# Tuning a helical minibinder against an HTH LytTR-type domain-containing protein

The surface this binder covers on its target, an HTH LytTR-type domain-containing protein, has two main parts. One is a largely hydrophobic patch formed by the N-terminal segment and a nearby helix. The other is an exposed tyrosine with several basic side chains in the vicinity. The binder spans both with three helices and 90 residues.

Target sequence: MKVKFNIDESLQEEKAEFWLKKMTDKISRITKELNSKQDFLWCFKNGDAFPVNFSKIALIQVEEEKTKIYTADNIYLYKARLYQVKNLLPHEFIAVSRGAIINYHQLDHLQILNNGNIDAILTNKIRVQVSRRRIKDLKERLGL

Starting binder sequence: ESLLERIERYNEILEDFLSFVIDNDFSSSEIREKRSFVQSMKDAEDEAFLEFKAISGKISDDEFDKISARMGQMAILIRLLFVLLPDENQ

All structures and binding outcomes here are computed predictions, and none comes from an experiment. Swaps are always in the binder, and each mutant is compared with the parent sequence, meaning the best design up to that point.

## The target's N-terminal segment and arginines

Relative to the parent sequence, E15R does not appreciably alter the predicted association with the target. Binder E15 lies against target K4 and F5 and hydrogen-bonds to the F5 backbone. Arginine rests on target V3 instead, and a few neighbouring contacts drop out. The glutamate's contacts therefore seem replaceable, but with nothing gained, E15 stays.

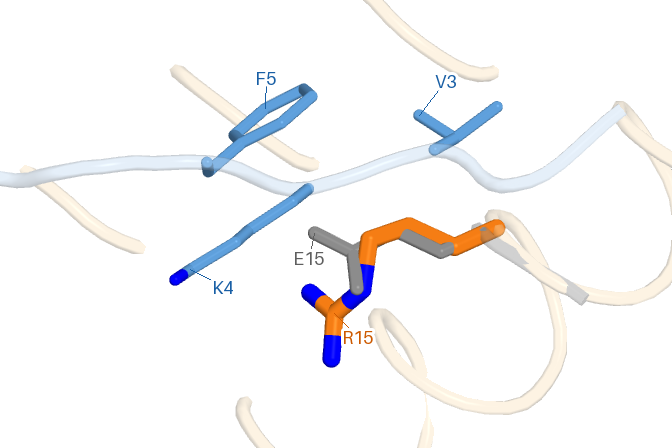
E15R beside target V3, K4 and F5, with the old side chain in gray, the new one in orange and target residues in blue. Dashes in these pictures mark polar contacts in a single prediction; the text follows the consensus of the predictions, so the two can differ.

Following D61S, predicted binding is reduced. Binder D61 forms salt bridges with target R98 and R133, whereas serine reaches only R133, which it touches and hydrogen-bonds. A neutral hydroxyl is probably a poor substitute for a negative charge between two arginines.

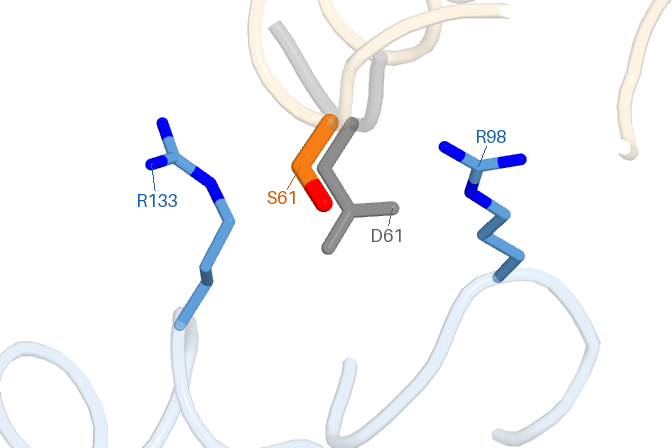
D61S with target R98 and R133.

For D46W+L80F, modelled binding is much lower. Binder position 46 trades its salt bridge to target R81 for simple packing. At binder position 80, phenylalanine keeps the leucine's contacts with target E33 and L34 and adds target F5 and I30. The lost charge pair is a plausible cause, as is crowding by either ring, but the swaps are not tested separately.

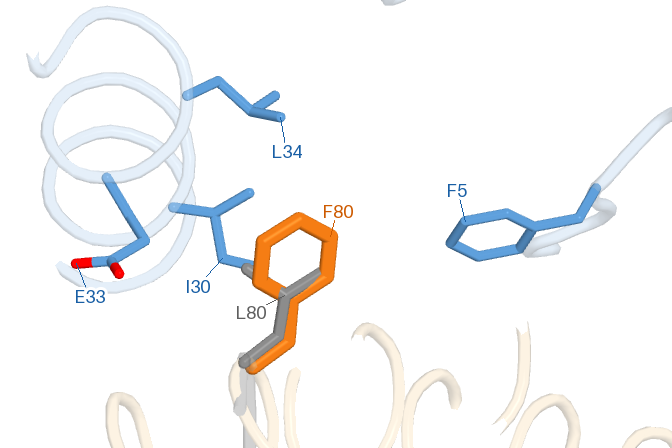
L80F among target F5, I30, E33 and L34.

Once I76L+L77I is made, the binder is expected to grip the target about as tightly as the parent sequence does. Binder I76 sits against target F5 and N87, while leucine only grazes those two and target L34. Binder position 77 contacts target F5 either way. This stretch of helix 3 appears to tolerate modest changes in hydrophobic shape.

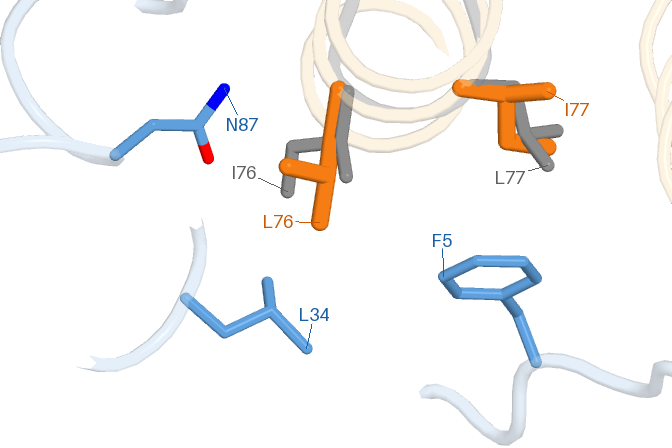
I76L+L77I near target F5, L34 and N87.

## Around target R98 and F5

Relative to the parent sequence, V21A+F64W strengthens the predicted association, and both swaps are carried forward. Binder position 21 hydrogen-bonds to target K26 through its backbone, so alanine preserves that link. Tryptophan lies against target R98 as phenylalanine does, and binder S56 gains a hydrogen bond to the same arginine, although a few contacts elsewhere are lost. The larger, electron-rich indole may be a better partner for arginine's flat cation, but no mutant isolates it from V21A.

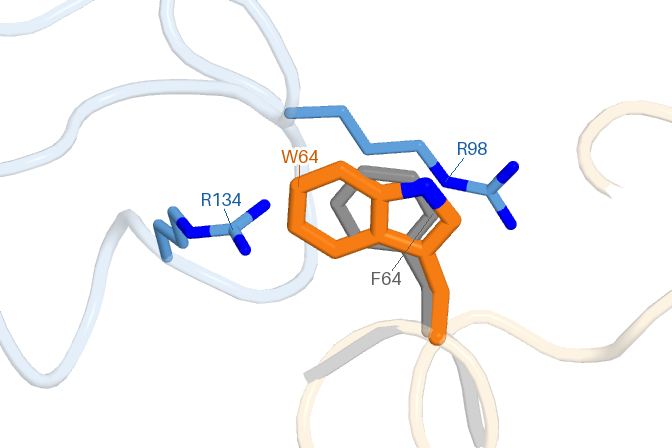
F64W with target R98 and R134.

Following S56F+Q73M, computed binding is reduced. Phenylalanine replaces binder S56's hydrogen bonds to target R98 with packing. Methionine keeps the glutamine's contact with target F5 and extends to target I7. Elsewhere, binder D62 comes close to the like-charged target E9, and binder E45 loses its hydrogen bond to target Q84. The added nonpolar contact apparently fails to cover these polar costs.

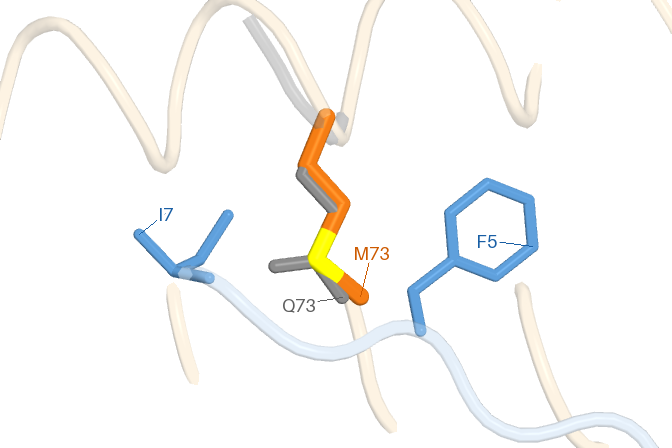
Q73M beside target F5 and I7.

## Binder helix 2 against target R81 and Y83

For E45D+D62A, predicted binding is much lower. Binder E45 pairs with target R81, hydrogen-bonds to target Y83 and Q84, and leans on the tyrosine. The shorter aspartate keeps the salt bridge and the bond to Y83 but loses the rest. Meanwhile, D62A removes a salt bridge to target R133. Shorter reach, lost charge or both could explain the drop.

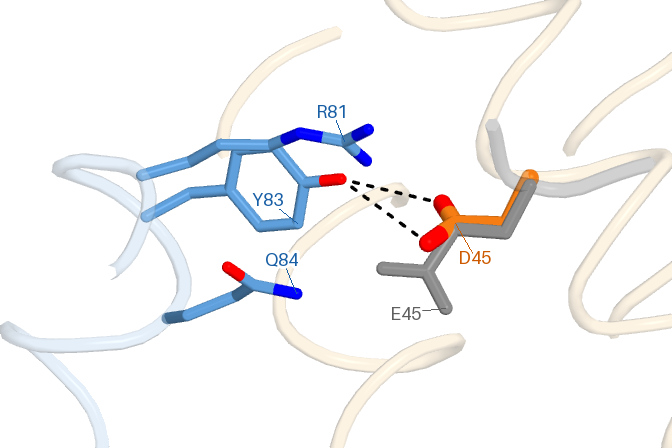
E45D with target R81, Y83 and Q84.

Once R35Y+F49Y is made, the modelled grip is about as tight as that of the parent sequence. Binder position 35 has no lasting contact with the target before or after. Tyrosine at binder position 49 rests on target R81 and Y83 just as phenylalanine does, so the extra hydroxyl seems to matter little.

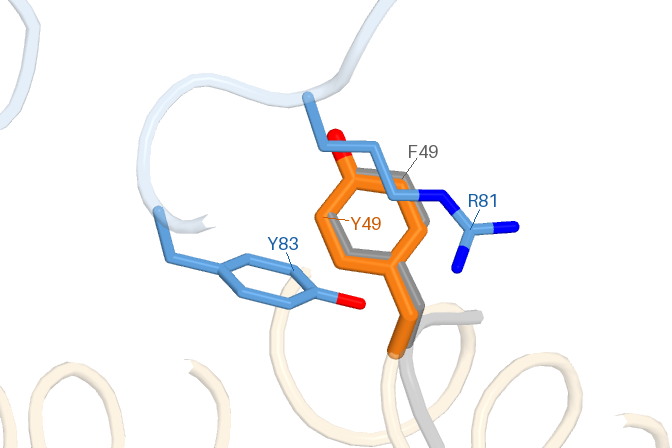
F49Y against target R81 and Y83.

Relative to the parent sequence, F49Q+A75N greatly weakens the predicted association. Binder A75 only brushes the target, whereas asparagine meets target Y83 and hydrogen-bonds to target N87. Glutamine at binder position 49 still touches target R81 and Y83, but the salt bridge from binder E45 to R81 disappears. Losing the aromatic ring is the likelier culprit, though this pair alone cannot establish that.

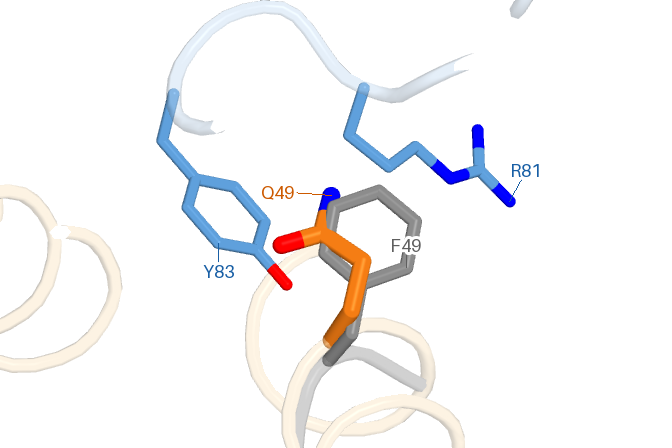
F49Q against target R81 and Y83.

## The two N-termini and the helix bearing target Y83

Following D23N+S56A, computed binding is essentially unaltered. Asparagine keeps the aspartate's hydrogen bond to the backbone of target M1, though not its packing. Alanine gives up the serine's side-chain bond to target R98 and keeps the backbone one. That hydroxyl looks dispensable, which suggests its loss alone does not explain the S56F+Q73M result.

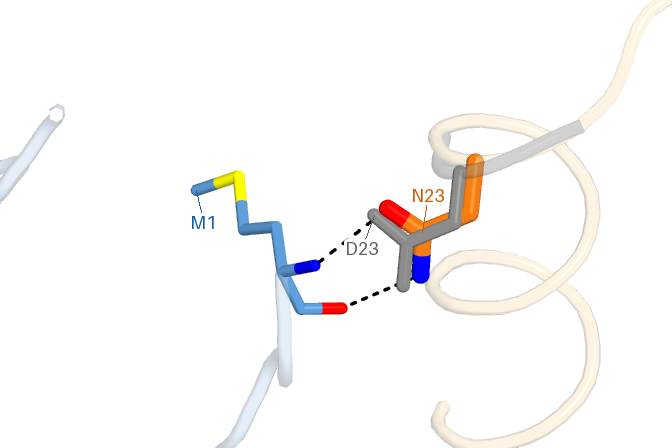
D23N beside target M1.

For A75Y, predicted binding is steady. Alanine sits at the fringe of target Y83, Q84 and N87, and tyrosine makes fuller contact with the last two. Laying a ring against these polar amides probably earns little.

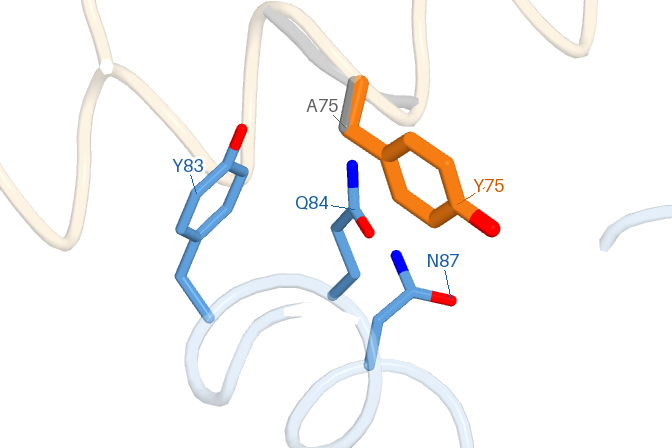
A75Y near target Y83, Q84 and N87.

Once S2T is made, the binder is expected to hold on about as tightly as the parent sequence does. Neither side chain makes a stable contact with the target from this spot at the binder's N-terminus, which fits the outcome.

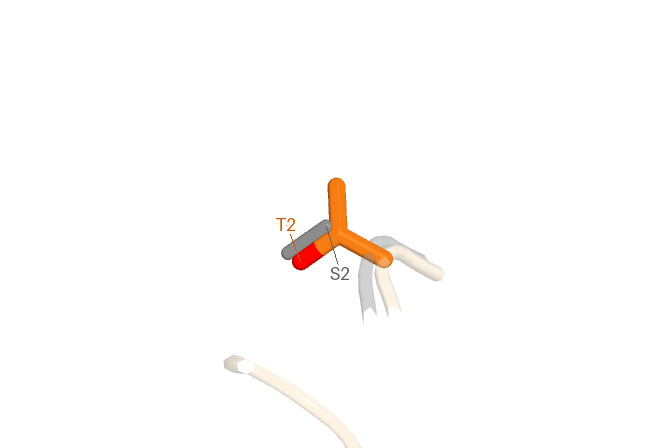
S2T, with no target residue close enough to draw.

Relative to the parent sequence, S68D strengthens the predicted association and is carried forward. The serine, on binder helix 3, barely reaches target Y83 and K86, while aspartate forms a salt bridge with that lysine. This is a single swap with no other contact changes, so the new charge pair is the likely reason.

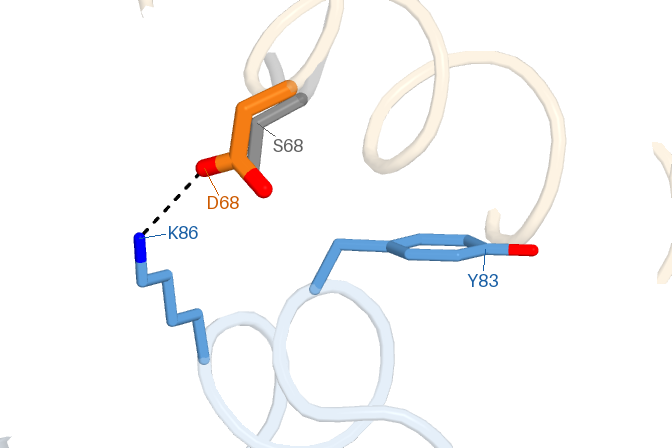
S68D with target Y83 and K86.

Following F49S+L77F, modelled binding is reduced. Binder position 77 contacts target F5 with either side chain. Serine at binder position 49 still touches target R81 and Y83 and even hydrogen-bonds to the arginine. As in the glutamine mutant, however, binder E45 loses its salt bridge to target R81.

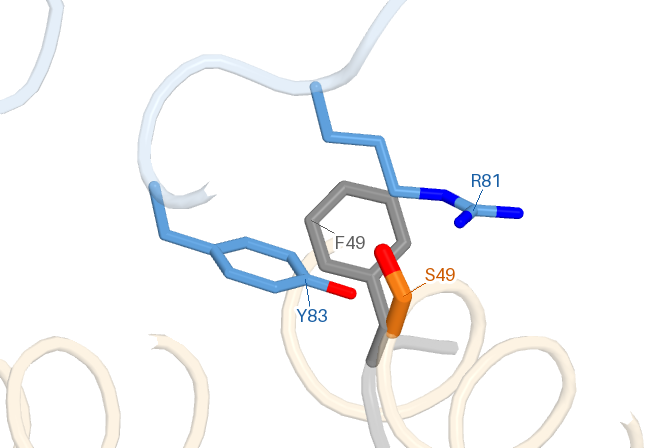
F49S against target R81 and Y83.

For F49L, predicted binding is much lower. Leucine retains contact with target R81 and Y83, yet binder E45 again loses its salt bridge, and the backbone of binder I59 lets go of target R98. This single swap suggests that hydrophobicity is not enough. A flat ring may hold target R81 where the glutamate can reach it. The contacts do not clearly explain why F49S+L77F suffers less.

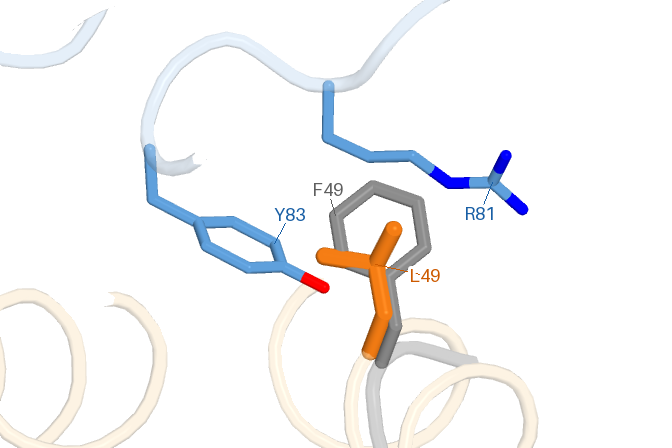
F49L against target R81 and Y83.

Once F49Y+A75Y is made, the computed grip roughly matches that of the parent sequence. Binder Y49 preserves the ring contacts with target R81 and Y83, and binder E45 keeps its salt bridge, consistent with a need for an aromatic residue. Binder Y75 settles against target Q84, while the backbone of binder G72 loses its hydrogen bond to target N87.

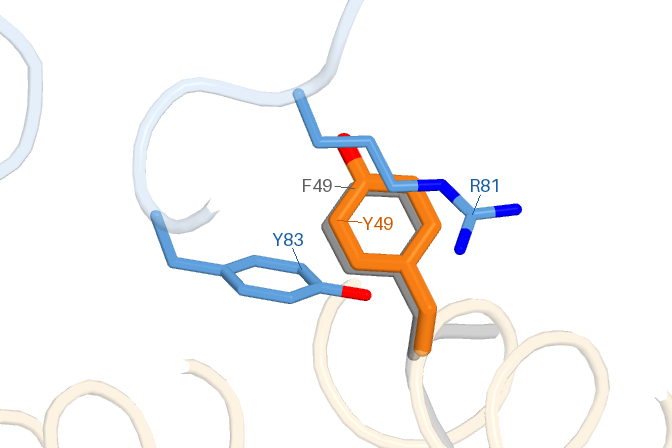
F49Y beside target R81 and Y83.

Relative to the parent sequence, which now carries D68, A75Y alone again leaves the predicted association about the same. Tyrosine gains contact with target Q84 and N87, but binder G72 loses its bond to N87 and binder R79 no longer lies against target E33. These changes may simply cancel, and alanine stays.

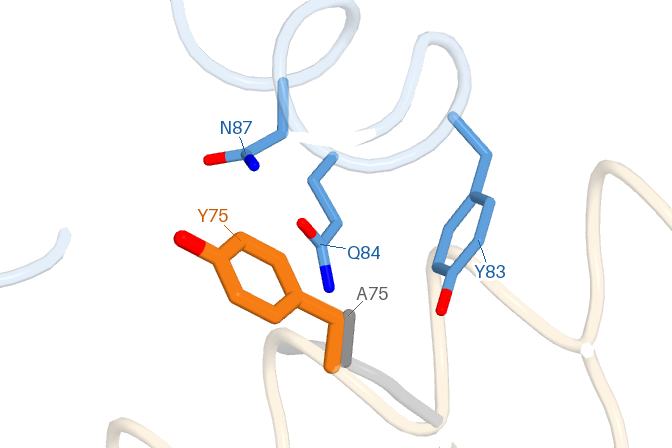
A75Y with target Y83, Q84 and N87.

## The whole interface

The best design overall is V21A+F64W+S68D. It is predicted to bind far better than the starting design, and its interface is modelled with confidence.

Final binder sequence: ESLLERIERYNEILEDFLSFAIDNDFSSSEIREKRSFVQSMKDAEDEAFLEFKAISGKISDDEWDKIDARMGQMAILIRLLFVLLPDENQ

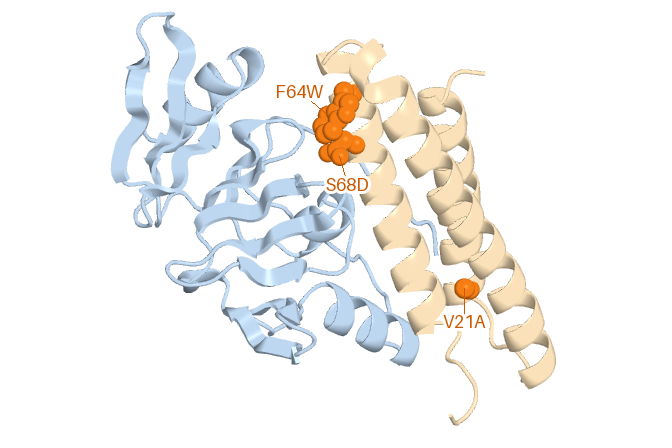
The final complex, with the target in pale blue, the binder in pale orange and the side chains changed by V21A+F64W+S68D as orange spheres.

The predictions favor acidic binder side chains facing the target's basic ones: E45 and D46 at target R81, D68 at target K86, and D61, D62 and D65 among target R98, R133 and R134. They also favor aromatic rings beside arginines. That means phenylalanine or tyrosine at binder position 49 and probably tryptophan at 64, although its gain is seen only together with V21A.

On the hydrophobic patch, binder L18, I22, I76, L77, L80 and L84 cover the target's N-terminal segment and nearby helix, and aliphatic side chains appear to serve well there. The swaps tried at binder positions 2, 15, 23 and 35 make little predicted difference, and the same holds for tyrosine at 75.

The predictions argue against a non-aromatic residue at binder position 49 and against losing the charge at 61. On the less direct evidence of paired swaps, they also advise against shortening binder E45, neutralizing D62, or replacing the polar contacts of binder D46 and S56 with bulky rings.